Q: What is the target?

A: It is a Paenibacillus protein containing an alkyl hydroperoxide reductase subunit C/thiol specific antioxidant domain. The binder is an 85-residue helical minibinder.

Target sequence: MYEHRKFLKKSKGFSYELGKFFPSTIKRNQLDEQLNFEWIHKTINGTVIYIMSDSCTACNFEIVQEFSHNYKEFNHYMLLQSNEEGLKKIVEKYKLHFPIELCEIGAVDESLNYGALAPWVFMVDKFGGIVSAGVYPNYDGLEIQIKPLVSNRIDREN

Starting binder: SEIEEYRKAWERIKSPEFVAKMRKIVEEAEKKGASKEELAKALLKALKEEGLAKNPIMKYLGLAFIVQKLGLDPQEFMDYFLELN

Here is the predicted structure of the unmutated complex.
């Protein structure tokens, strides 16, 4: 069902078709609830979208915290398969400070058609185009995937 | 608008006709024994000739899409596509 920690970038990451626009709405769960992403098509520098689960042994929330801190100029957003109690524990333990929405990964995959994998990331440019997507085995995997966004960002004074 | 130009360029890049043009460039580069850098330059030149590389984001995305569509690995070309002008 889900493949964790065994996928290499070239397996599933290379199979995702680049250049699709990130959808303006995403199915959250099987109860017809939607999440709104209309804002994603007009951003200053782009967006990092994480898809993770509290039952995913390969999901490392610590590297996500570190990455989001190092790349504050981008929007960060997480779709998390968990419940309210699990969300609270993860936010408190890892000090996550960006938007996180609970979801059912299978329902999200009906909107994104990426294979329902976790941990997964989409790198979305400022016009809403998906420029990179895949699993990330470690922090360096995120650094490789964000390169297209970093090369074209509007630099703040460093 | 900038997003309309981005989307219009993307429609051309995804077209079967443009993909076929870029496939020919790859085939010619292979016959000549071109390096990855030489191939990246040839693909970029073709993008520029149609005005499809004006936006740096579209430059990268267009090139990455094309190599992926042709069965190549975009990550092997990433640094060339990001650095070339």
């Amino acid at each position: 069902m889900y493949e964790h920690r065994k996928f290499l970038k070239k397996s599933k990451g290379f199979s995702y078709e680049l250049g699709k626009f990130f959808p303006s709405t995403i199915k959250r769960n099987q109860l017809d609830e939607q999440l709104n992403f209309e804002w994603i098509h007009k951003t200053i520098n782009g967006t990092v979208i994480y898809i993770m689960s509290d039952s995913c042994t390969a999901c490392n929330f610590e590297i996500v915290q570190e990455f989001s801190h190092n790349y504050k100029e981008f929007n960060h957003y997480m779709l998390l398969q968990s419940n309210e109690e699990g969300l609270k524990k993860i936010v408190e333990k890892y000090k996550l400070h960006f938007p996180i929405e609970l979801c059912e990964i299978g329902a999200v995959d009906e909107s994104l058609n990426y294979g329902a994998l976790a941990p997964w990331v989409f790198m979305v440019d400022k016009f809403g185009g998906i420029v990179s997507a895949g699993v990330y085995p470690n922090y360096d995997g995120l650094e490789i995937q964000i390169k297209p966004l970093v090369s074209n960002r509007i630099d703040r004074e460093n | 608008s900038e997003i309309e130009e981005y989307r219009k360029a993307w429609e051309r890049i995804k077209s079967p006709e443009f993909v076929a043009k870029m496939r020919k460039i790859v085939e010619e580069a292979e016959k000549k024994g071109a390096s990855k850098e030489e191939l990246a330059k040839a693909l970029l030149k073709a993008l520029k000739e149609e005005g499809l590389a004006k936006n740096p984001i579209m430059k990268y995305l267009g090139l990455a899409f094309i190599v992926q569509k042709l069965g190549l690995d975009p990550q092997e070309f990433m640094d060339y596509f990001l650095e070339l002008n």

Q: Where is the site?

A: The starting binder lies across target loops carrying L18, G19, F21, D125 and F127, the strand residue V131, and a helix bearing K147, P148 and N152. All structures and binding effects here are computed estimates that experiments would have to confirm. Each candidate is compared with the template, the best design so far.

Q: Is Y6L in the binder's first helix likely to strengthen binding?

A: No, it probably weakens it greatly. Y6 rests against target F21, D125 and F127 and hydrogen-bonds to D125. Leucine, lacking both ring and hydroxyl, keeps only F127. A new salt bridge from binder E30 to target R5 apparently cannot compensate.

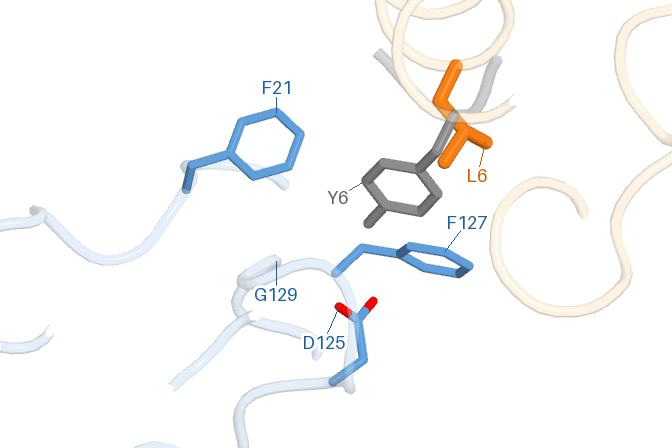
Y6L near target F21, D125 and F127, with the old side chain gray, the new one orange and target residues blue. Dashes in these pictures mark polar contacts in a single prediction; the text goes by what most predictions agree on, which may be fewer bonds.

Q: Tell me whether R7W with Y60M affects binding.

A: It seems to: predicted binding weakens sharply. In the template, binder R7 lies against target F21, and Y60 in helix 4 against target P148. The candidate has no reliable modelled placement, so neither new contacts nor individual blame can be assigned.

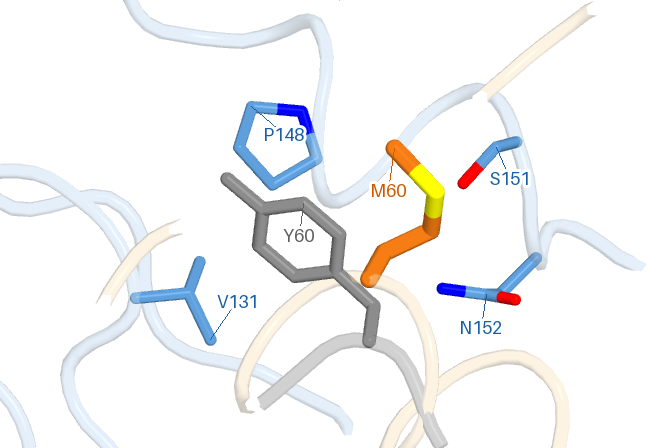
Y60M beside target V131, P148, S151 and N152.

Q: Would the binder bind better or worse after A34L and P56K?

A: Better, by prediction, so this becomes the template. Loop residue A34 has no stable contact, whereas L34 hydrogen-bonds through its backbone to target K6. In helix 4, P56 grazes target N152, and K56 only grazes S151 and N152. Elsewhere, binder A29 and E30 settle against target F7 and R5, and binder K14 bonds to the G19 backbone. The wider footprint may explain the gain, but neither mutation can be credited alone.

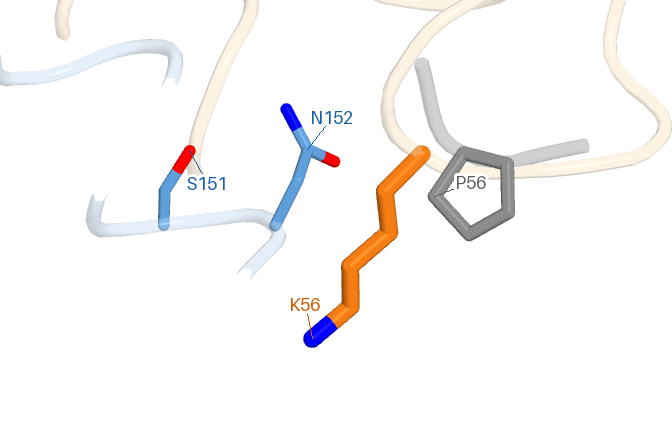
P56K beside target S151 and N152.

Q: Is complex formation favoured or disfavoured by F65Y?

A: Favoured in the prediction, and it is carried forward. F65 in helix 4 scarcely reaches target L18, while tyrosine sits against both L18 and G19, though binder I57 loses target F127. The hydroxyl extends the ring and may suit this loop's polar backbone, but no hydrogen bond appears.

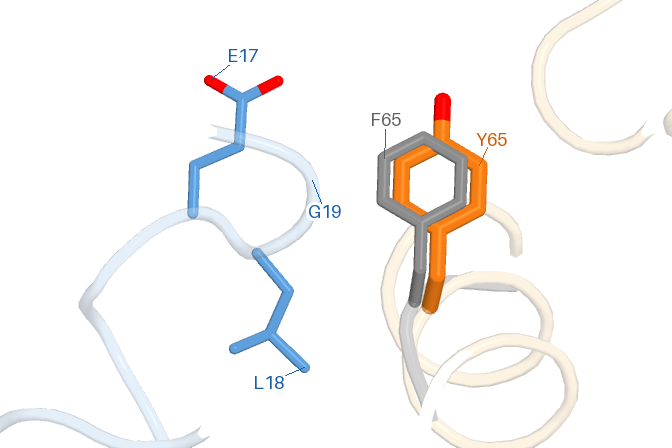
F65Y beside target E17, L18 and G19.

Q: True or false: Q75E with L82I, both in helix 5, strengthens binding.

A: False; predicted binding gets much weaker. Position 75 just brushes target I144 either way. L82 lies against target K147 and P148, and isoleucine trades P148 for S151. Binder I57 gains contacts with F127 and N152, but Y65 leaves L18 and G19. This pair cannot show which mutation is responsible.

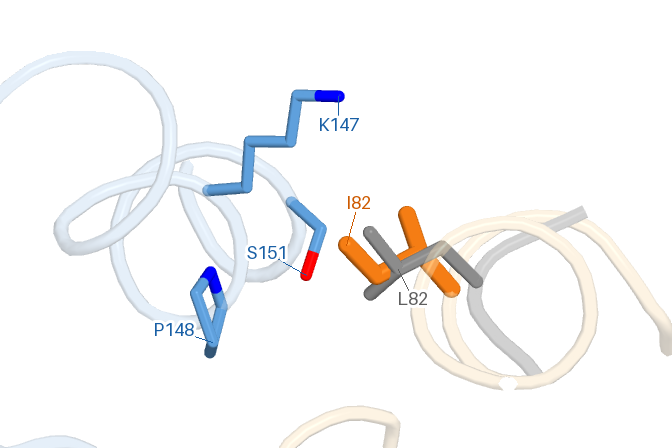
L82I, made with Q75E, beside target K147, P148 and S151.

Q: Can I order L82I alone without worrying about losing binding?

A: No, binding likely drops steeply. Isoleucine keeps target K147 but loses P148. It branches nearer the backbone than leucine, which may spoil the fit. Binder W10 gains a backbone bond to G19 but loses F21, while K14 and Y65 also lose packing.

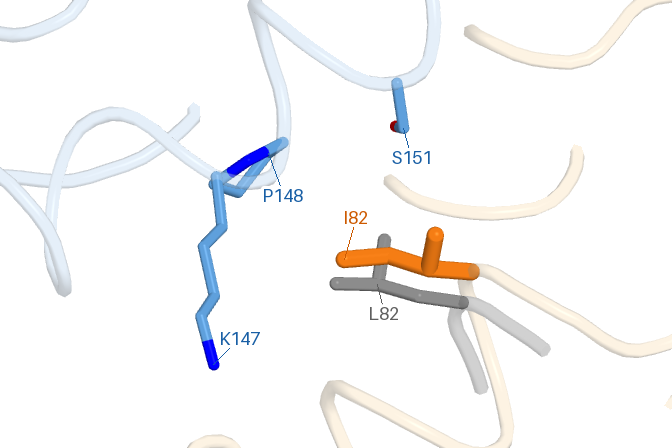
L82I beside target K147, P148 and S151.

Q: Is Y6N likely to strengthen binding?

A: No, it probably weakens it severely. Asparagine only skims target F21 and F127 and loses tyrosine's bond to D125. Binder K14 and Y65 also lose packing on the L18–G19 loop. As with leucine, a shorter, non-aromatic side chain seems unable to span this patch.

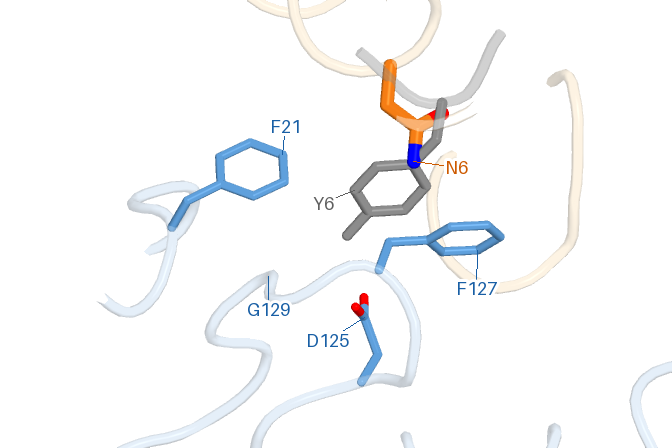
Y6N beside target F21, D125 and F127.

Q: Tell me whether Y6F with Q75D affects binding.

A: It seems to: predicted binding falls a long way, and no dependable arrangement of the complex emerges. Phenylalanine removes the hydroxyl available to target D125, while aspartate puts a charge where glutamine brushes target I144. Either could matter, so this does not prove the hydroxyl essential.

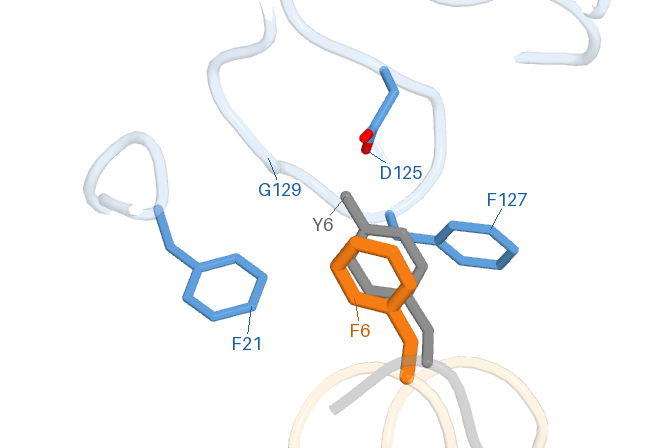
Y6F beside target F21, D125 and F127.

Q: Would the binder bind better or worse after E30Q and D79Y?

A: Much worse, the prediction says. E30 in helix 2 lies along target R5, F7 and L8 and hydrogen-bonds to the backbone from K6 to L8; glutamine keeps only F7 packing. D79 in helix 5 forms a salt bridge with target K147, while tyrosine finds no lasting partner. Binder V26 and A29 lose their hold too, although I57 gains contacts. Both lost carboxylates are plausible causes.

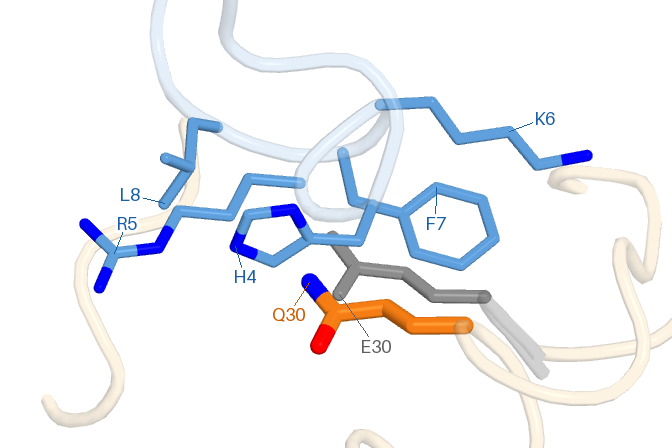
E30Q beside target R5, K6, F7 and L8.

Q: Is complex formation favoured or disfavoured by N55Q and L61N?

A: Favoured, as modelled, making this the new template. Loop residue N55 has no consistent contact, but the longer glutamine reaches target F127. In helix 4, L61 touches target V131; asparagine keeps that contact and adds a hydrogen bond to D125, which leucine's side chain cannot offer. Either or both may account for the gain.

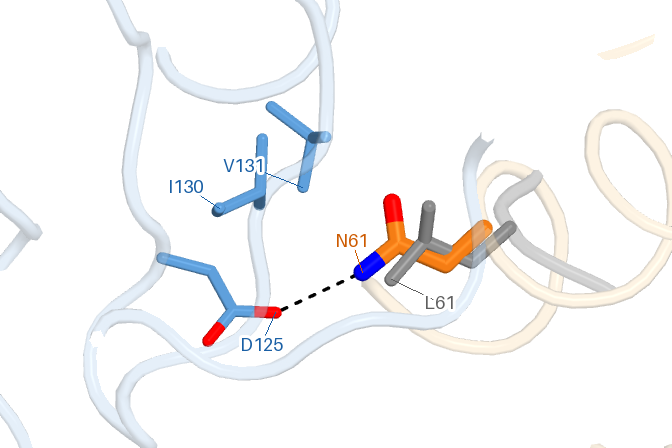
L61N beside target D125, I130 and V131.

Q: True or false: L82I strengthens binding on this template.

A: False; predicted binding gets weaker, though less drastically than before. Isoleucine retains target K147 and touches S151, but again gives up P148, suggesting that leucine's shape suits the proline better.

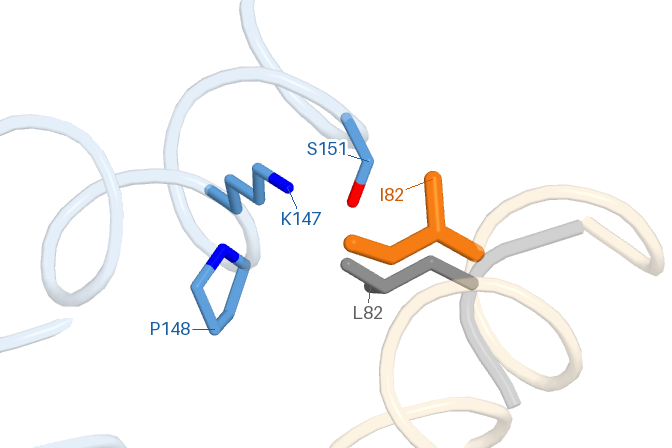
L82I beside target K147, P148 and S151.

Q: Can I order Q75E with L82I on this template without worrying about losing binding?

A: No, binding likely drops heavily. E75 loses glutamine's faint touch on target I144, and I82 exchanges P148 for S151. Binder G33 and K36 pick up target K6 and F7, but V26 loses F7 and L8, and E30 loses its bond to the F7 backbone. The fall exceeds that for L82I alone, implicating Q75E too.

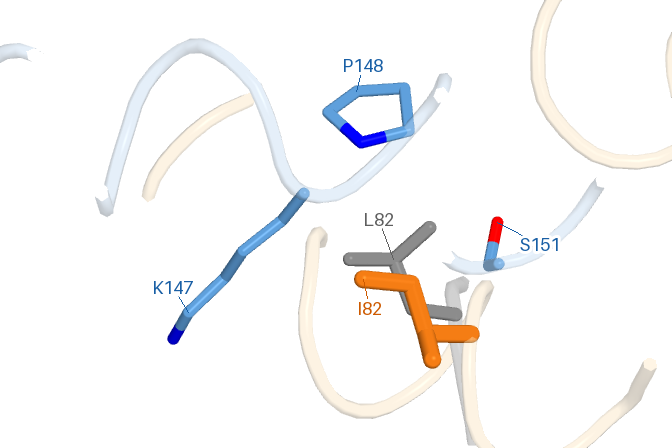
L82I, made with Q75E, beside target K147, P148 and S151.

Q: Is Q75E by itself likely to strengthen binding?

A: No, it probably weakens it greatly. Both side chains hardly meet target I144, so local contacts don't explain this. Binder Y65 loses G19 and L82 loses K147, while Y6 and Y60 gain packing on D125 and S151. A negative charge here may shift how the binder sits, but that is conjecture.

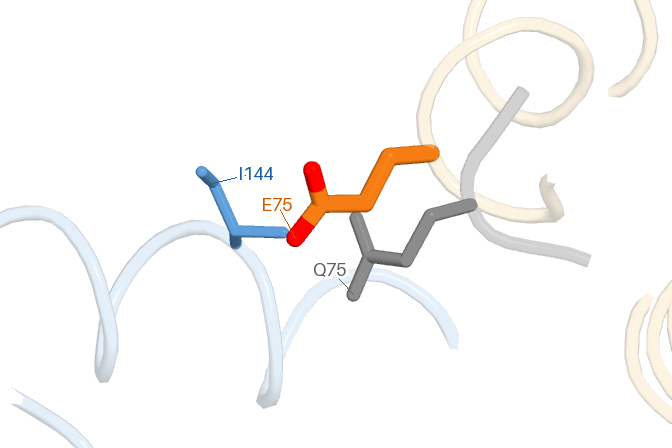
Q75E beside target I144.

Q: Tell me whether I57S in helix 4 affects binding.

A: It seems to: predicted binding weakens. I57 nestles against target D125, V131 and N152, with a backbone hydrogen bond to N152. Serine replaces all of that with a bond to D125, which apparently cannot make up for the lost hydrophobic bulk.

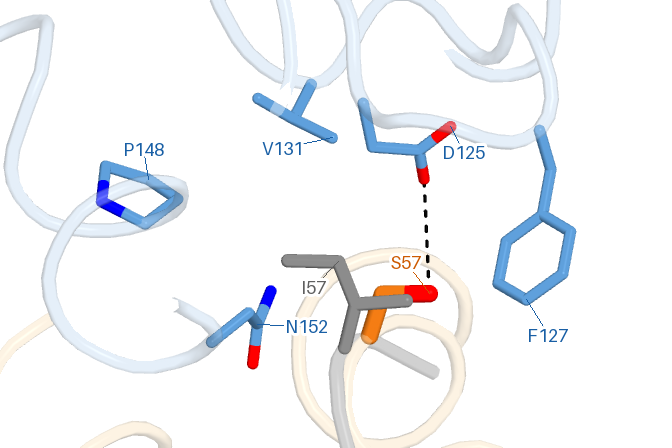
I57S among target D125, F127, V131, P148 and N152.

Q: Would the binder bind better or worse after E49K and Q75E?

A: Far worse, by prediction. Position 49 in helix 3 has no regular target contact with either charge, and E75 drifts off target I144. Binder Y65 loses G19 and M78 loses K147, despite new packing by Y6, K36 and F77. Q75E alone is similarly damaging, so the effect of E49K is unclear.

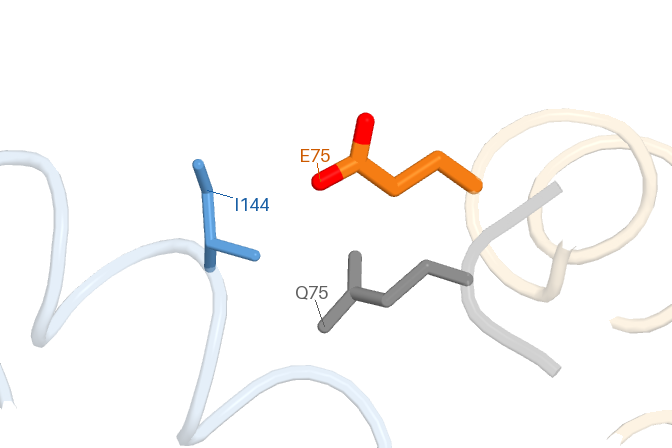
Q75E, made with E49K, beside target I144.

Q: Which design comes out best overall?

A: The template carrying A34L, N55Q, P56K, L61N and F65Y. It is predicted to bind far better than the starting design, with a confidently modelled interface.

Final binder: SEIEEYRKAWERIKSPEFVAKMRKIVEEAEKKGLSKEELAKALLKALKEEGLAKQKIMKYNGLAYIVQKLGLDPQEFMDYFLELN

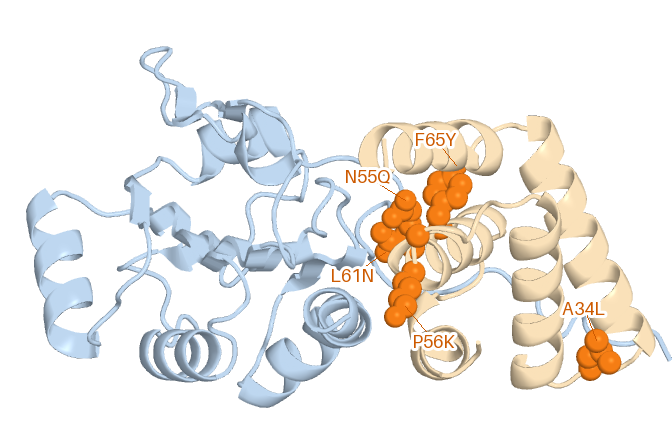
The final complex, with the target pale blue, the binder pale orange and the side chains that differ from the start as orange spheres.

Q: What does this target want from a binder?

A: The predictions favor tyrosine at binder position 6, spanning target F21 and F127 and bonding to D125; isoleucine's bulk at 57, against V131 and N152; tyrosine at 65, over L18 and G19; and leucine at 82, on K147 and P148.

Other preferences rest on paired mutations. These include amides at binder 55 and 61, facing target F127 and D125, and L34 with K56. They also include keeping the acids E30 and D79 opposite target R5 and K147, and R7 and Y60 against target F21 and P148.

The predictions argue against shortening binder residue 6 or 57, swapping L82 for isoleucine, or making position 75 acidic, even though its glutamine scarcely meets the target.